Stepwise changes to a minibinder against a cupin type-2 domain-containing protein

The binder covers a surface of this cupin type-2 domain-containing protein that is built almost entirely from loops. A run of aromatic and small nonpolar side chains offers places to pack, a threonine and proline form a second patch, and arginine, lysine and glutamate supply charge. The binder has 66 residues in three helices. All structures and binding outcomes here are computed, not measured.

Target sequence: MSAIAINLARKLSLIQEHWTPKVIAEMNDYQFKLVKLHGEFVWHAHADTDETFIVLEGRLRIELRDGHIDLGPGEMAVIPKGVEHKPCAEDEVHAMLIEPRGVRNTGDHGGERSAPNDVWI

Starting binder: GRKYSEVEKAWRKMSTAELKIVLKEHQRDLEYLKKDFDGSNGHIAYLIAVIKSAIPILKRILKERQ

This is the structural model for those sequences.
Amino acid sequence: MSAIAINLARKLSLIQEHWTPKVIAEMNDYQFKLVKLHGEFVWHAHADTDETFIVLEGRLRIELRDGHIDLGPGEMAVIPKGVEHKPCAEDEVHAMLIEPRGVRNTGDHGGERSAPNDVWI
Amino acid sequence: GRKYSEVEKAWRKMSTAELKIVLKEHQRDLEYLKKDFDGSNGHIAYLIAVIKSAIPILKRILKERQ
Repeated sequence: MSAIAINLARKLSLIQEHWTPKVIAEMNDYQFKLVKLHGEFVWHAHADTDETFIVLEGRLRIELRDGHIDLGPGEMAVIPKGVEHKPCAEDEVHAMLIEPRGVRNTGDHGGERSAPNDVWI
Repeated sequence: GRKYSEVEKAWRKMSTAELKIVLKEHQRDLEYLKKDFDGSNGHIAYLIAVIKSAIPILKRILKERQ
């Protein structure tokens, strides 16, 4: 497989739903995902993995239990494992997420490499 | 001894009043996600599982304090 350029704006144009990250690339065991955000999401924390938010367009607020982080275009934050957060977007935000590949081995019937991943575009 | 995840360690440092709020928020969010998203969205399914696993832990901490 050869390296190719990925146009983020073109990939974003393929995303219609909100809060539904789509995988656009992998590097080692990390996935690069694009997502459109609008409104308030839910409080959650990832027990074992850190998560990166990079804002490409719009302004994102990430609520924390003891404060918040505001991100505009070109800004990023890393949410450490175990830190509860709630993403909030008053207007539509386009963002990139970077996090380890989620592997769910629900079957062990041999040979199958279809881990439970998010949808590729 | 028992080993707690980073999120459970953080919950155990919270006051009882704060934990009751956190529990109610998780219960509301679980209901919202289950009602408004179909099962084909793997990201939403993962978050439902995370919140489902959180609720009994929060209840246990609160019970230990009563």

In the starting model, helix 1 meets target A45, G82 and E84, helix 2 crosses target V42, W43 and R65, and helix 3 rests against target P21, F41, H44 and H46. Residues not marked as the target's belong to the binder. The starting design is the first running best.

1. The change is E to D at position 25, where the glutamate lies against target W43 and forms a salt bridge with target R65. Binding-wise, the variant is predicted to be about unchanged, and the running best stays. The binder docks differently, with D25 pairing with target R10 and K11. The shorter acid may struggle to reach its old partners, so the tie does not show that the two acids are interchangeable.

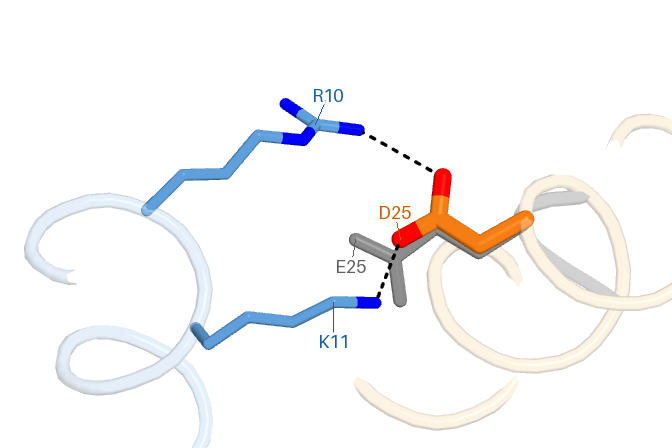
E to D at position 25 with target R10 and K11, the old side chain in gray, the new in orange and target residues in blue. The close-ups each come from a single predicted structure, whose polar contacts are dashed; the text counts only contacts that most of the models share.

2. This step combines E to V at position 25 with H to Q at position 26. E25 engages target W43 and R65, while H26 only grazes those two and target E84. The modelled complex is likely looser than with the running best. No reliable placement emerges. Valine cannot keep the salt bridge, a plausible cost, but the glutamine may also contribute.

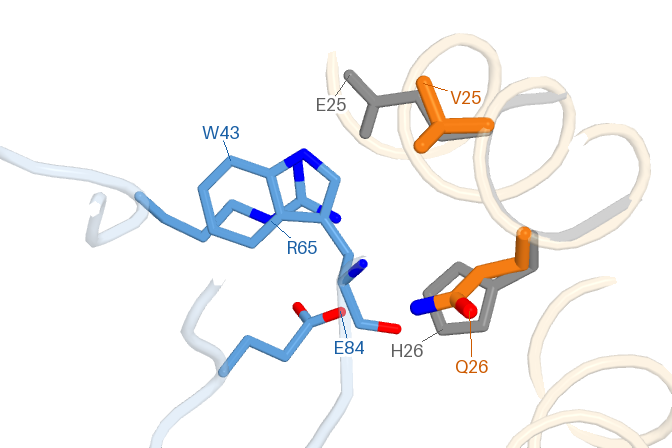
E to V at position 25 and H to Q at position 26, with target W43, R65 and E84.

3. E to W at position 6 replaces a helix 1 glutamate that brushes target K81 and G82. The computed binding outlook is likely negative. The variant has no dependable docking, so its contacts are unknown; a large, rigid indole may fit poorly against this loop.

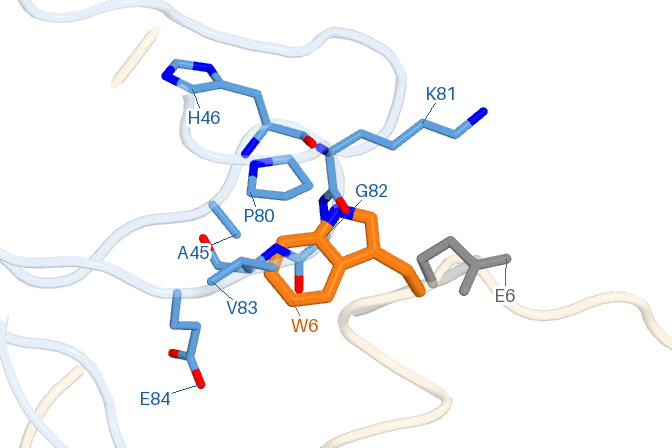
E to W at position 6, with target residues including K81 and G82.

4. V to Y at position 7 alters a helix 1 residue nestled against target A45 and G82. Predicted binding worsens. The binder's position becomes uncertain. Alanine and glycine allow a helix to approach closely, and tyrosine probably needs more room than that leaves.

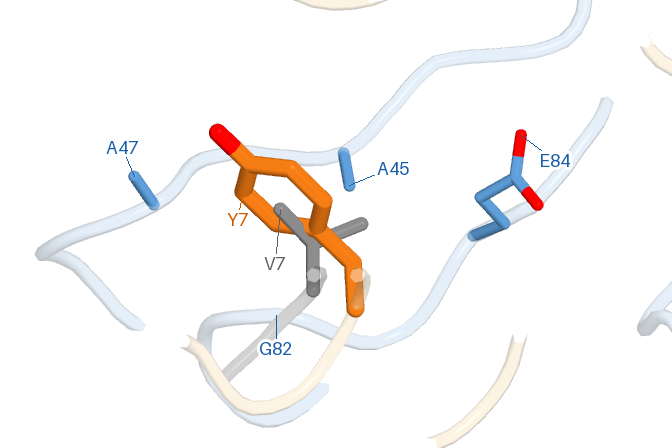
V to Y at position 7, with target A45, A47, G82 and E84.

5. The change is V to Y at position 22, in helix 2, where valine leans on target R65. The new sequence is predicted to bind more loosely. No trustworthy arrangement is found. Tyrosine can stack on arginine, but here it may crowd a side chain that M14 and E25 also contact.

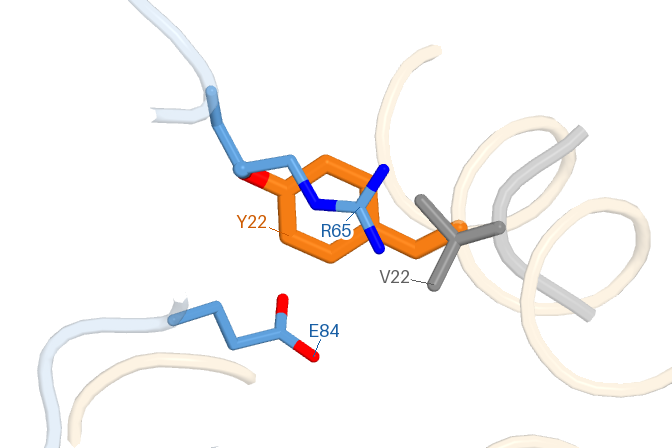
V to Y at position 22, with target R65 and E84.

6. A change is made in helix 3: I to R at position 44, where isoleucine sits against target F41. The expected outcome for binding is a decline. The model cannot place the variant with confidence. A flexible, charged side chain is presumably a poor substitute for compact nonpolar packing on this ring.

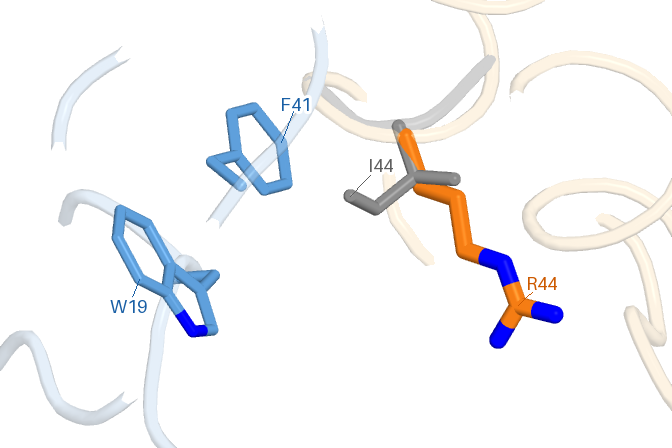
I to R at position 44, with target W19 and F41.

7. This step pairs Y to F at position 4, in a loop, with A to F at position 54, in helix 3. Neither old residue touches the target consistently. In predicted binding, the variant is greatly improved, and it becomes the running best. F54 rests on target A45, while F4 has no lasting contact. H26 gains packing on target W43 and H43 on target T20, and V7 loses its contact with target A45. The ring at 54 plausibly spans a gap that alanine cannot, although neither change is tested alone.

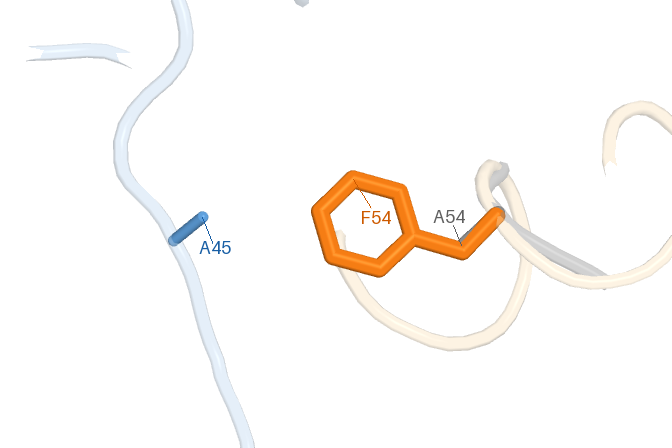
A to F at position 54, with target A45.

8. The changes are V to Q at position 7 and Y to Q at position 46. V7 lies against target G82, and Y46, in helix 3, both packs against and hydrogen-bonds to target H46. The complex is predicted to be looser than with the running best. The binder docks another way: Q7 meets target V119 and W120, bonding to the latter's backbone, and Q46 just skims target E26 and R101. Losing either original contact could underlie the move.

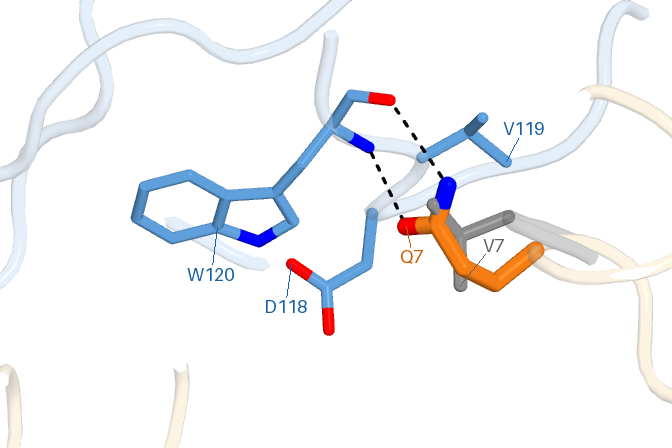
V to Q at position 7, with target D118, V119 and W120.

9. D to W at position 29 replaces a helix 2 aspartate that touches target V42 and hydrogen-bonds to the backbone of target W43. The predicted outlook is strongly negative. No credible docking remains. Tryptophan cannot accept a hydrogen bond as a carboxylate does, and it is probably too large to sit so near the target's backbone.

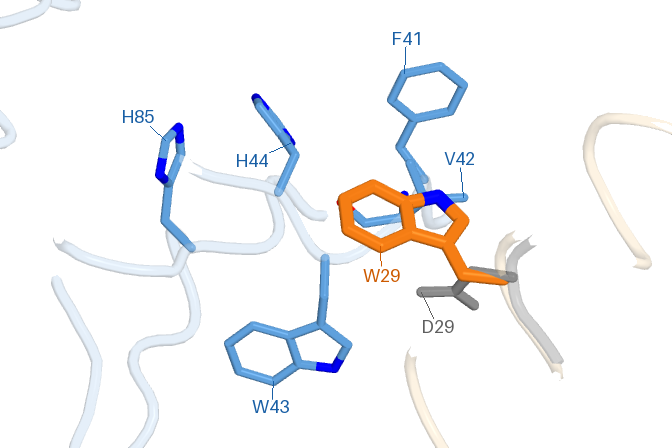
D to W at position 29, with target F41, V42, W43, H44 and H85.

10. The change is A to G at position 49, a helix 3 site without steady target contact. Modelled binding improves, and G49 joins the running best. Glycine makes no steady contact either, and E6 loses packing against target K81. The contacts do not explain the gain, and glycine usually destabilizes a helix.

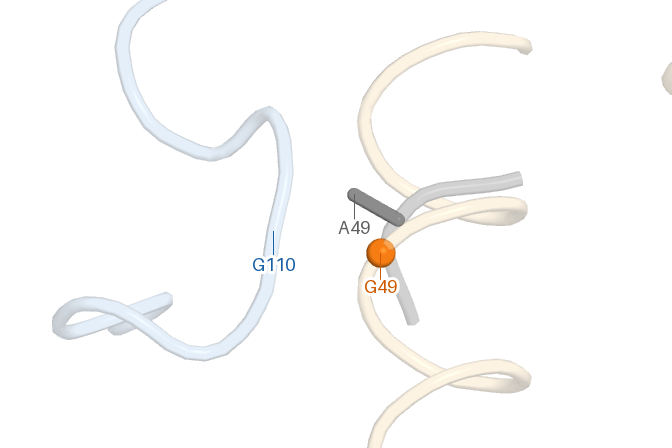
A to G at position 49, with target G110.

11. G to A at position 49 comes with F to Y at position 54. G49 has no regular partner, and F54 rests on target A45. This sequence is expected to bind more loosely. Y54 hydrogen-bonds to the backbone of target A45 in place of the packing, and A49 still lacks a partner. Undoing step 10 could account for the decline, so the tyrosine's own effect is unclear.

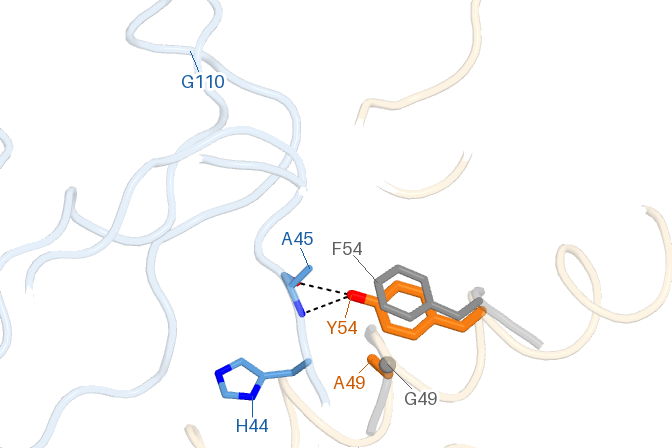
F to Y at position 54 and G to A at position 49, with target H44, A45 and G110.

12. The binder receives H to R at position 43, where the helix 3 histidine sits on target P21. The computed outcome is a decline. R43 keeps that contact and forms salt bridges with target E51 and E99, but it also approaches target K33. Repulsion from the lysine, or the cost of stripping water from the charges, may outweigh the new pairings.

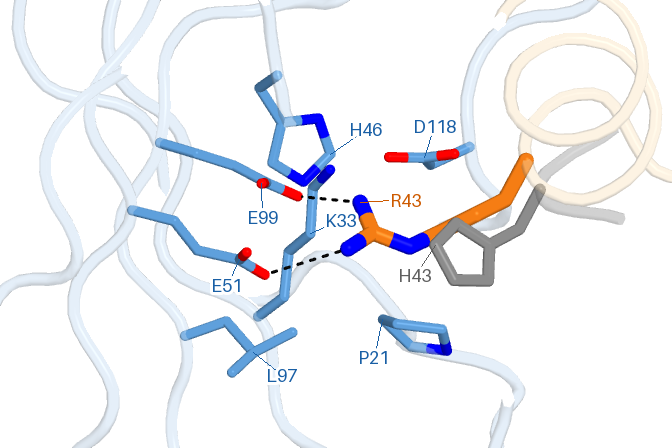
H to R at position 43, with target residues including P21, K33, E51 and E99.

13. This step joins D to N at position 36 with H to Q at position 43. D36, in helix 2, has no persistent contact, and H43 lies on target P21. Binding-wise, the variant is predicted to be impaired. Q43 still reaches the proline, and N36 gains no partner. Together with step 12, this suggests that the histidine ring suits the site, though the charge lost at 36 may matter too.

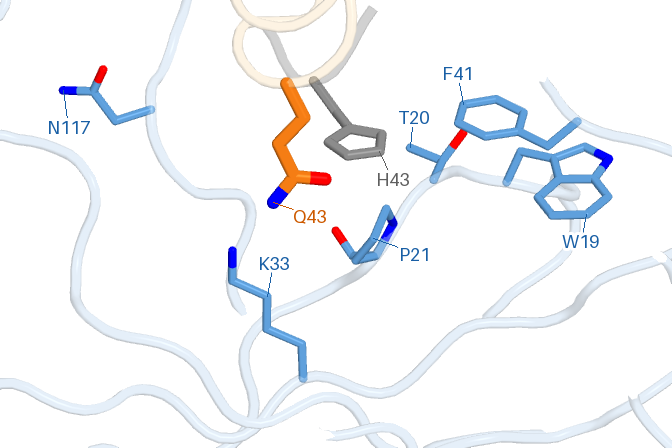
H to Q at position 43, with target residues including W19, T20 and P21.

14. The change is W to Y at position 11, in helix 1, where tryptophan covers target E84 and hydrogen-bonds to it. The modelled complex is likely looser than with the running best. Y11 keeps both kinds of contact, but the binder shifts. Tyrosine's donor sits differently on a smaller ring system, and satisfying it may disturb the fit elsewhere.

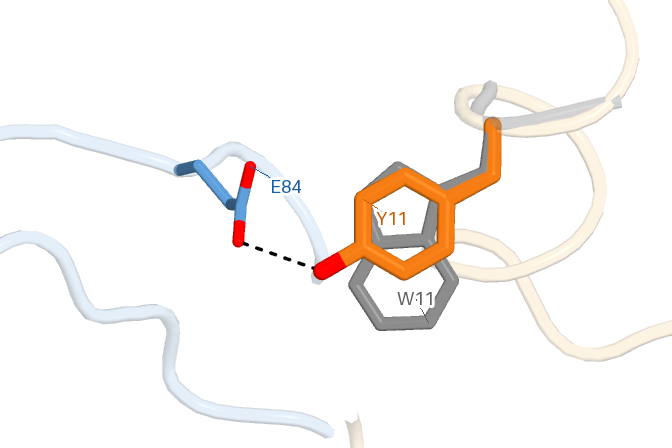
W to Y at position 11, with target E84.

15. E to I at position 6 replaces the glutamate that lightly touches target K81 and G82. The computed outlook is likely positive, and I6 enters the running best. Isoleucine packs against both residues. It probably suits the lysine's hydrocarbon stem and the exposed glycine backbone, without the bulk of the tryptophan in step 3.

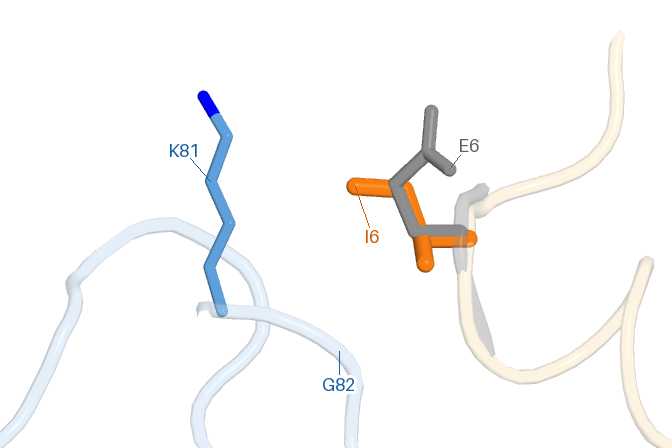
E to I at position 6, with target K81 and G82.

16. The changes are I to D at position 6 and H to M at position 26. I6 lies on target K81 and G82, while H26 now packs against target W43 and hydrogen-bonds to target E84. Predicted binding worsens sharply. The variant cannot be placed reliably. Aspartate gives up nonpolar surface and methionine cannot donate the hydrogen bond, so either or both may be responsible.

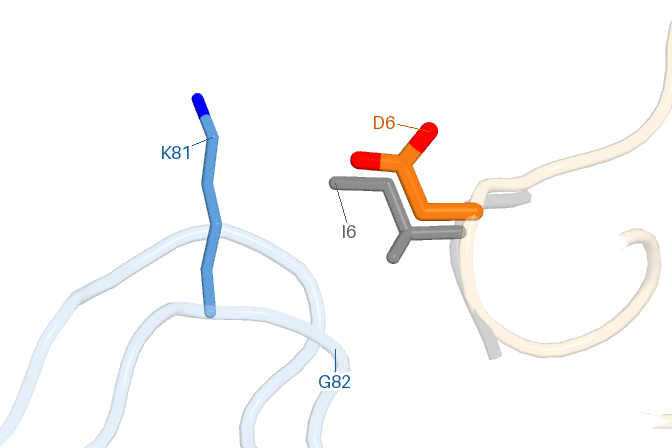
I to D at position 6, with target K81 and G82.

17. W to Y at position 11 is tried again, now alongside I6, with W11 still packed against and bonded to target E84. The sequence is predicted to bind more loosely. Y11 retains both interactions, but I6 loses its packing on target G82 and V7 its packing on target E84. Tryptophan seems to hold helix 1 where its neighbors can reach the target.

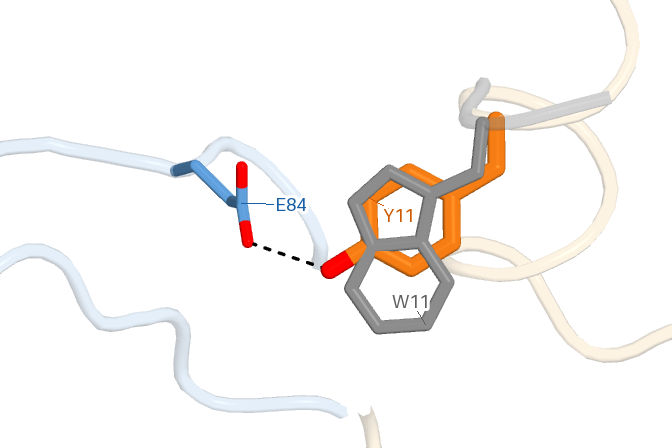
W to Y at position 11 in the I6 binder, with target E84.

The overall best is the design from step 15, carrying Y to F at position 4, E to I at position 6, A to G at position 49 and A to F at position 54. It is predicted to bind far better than the start, and its interface is modelled with confidence.

Final binder: GRKFSIVEKAWRKMSTAELKIVLKEHQRDLEYLKKDFDGSNGHIAYLIGVIKSFIPILKRILKERQ

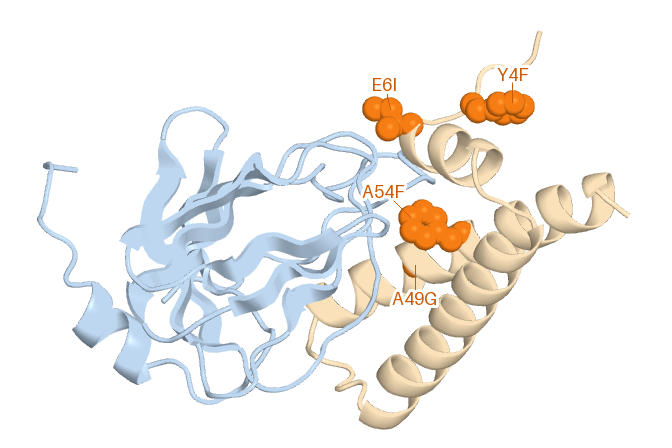
The whole final complex, with the target in pale blue, the binder in pale orange and side chains that differ from the start as orange spheres.

The predictions favor nonpolar cover along the target loop from F41 to A45. I44 and L47 meet target F41, Y32, L33 and I51 surround target V42, and F54 reaches target A45. Of these, only position 44 is changed alone, and F54 shares its gain with F4. On helix 1, they favor branched aliphatic side chains at 6 and 7, against target K81 and G82, and tryptophan over tyrosine at 11.

The favored polar contacts come paired with packing: D29 at target V42 and the backbone of target W43, E25 at target W43 and R65, and H26 at target W43 and E84. Y46 also bonds to target H46, though evidence for positions 26 and 46 comes only from paired changes. Histidine is preferred at 43, on target P21, and glycine at 49 for reasons the contacts do not reveal. The predictions disfavor large aromatics at 6, 7, 22 and especially 29, and arginine at 43 or 44, even though at 43 it adds salt bridges.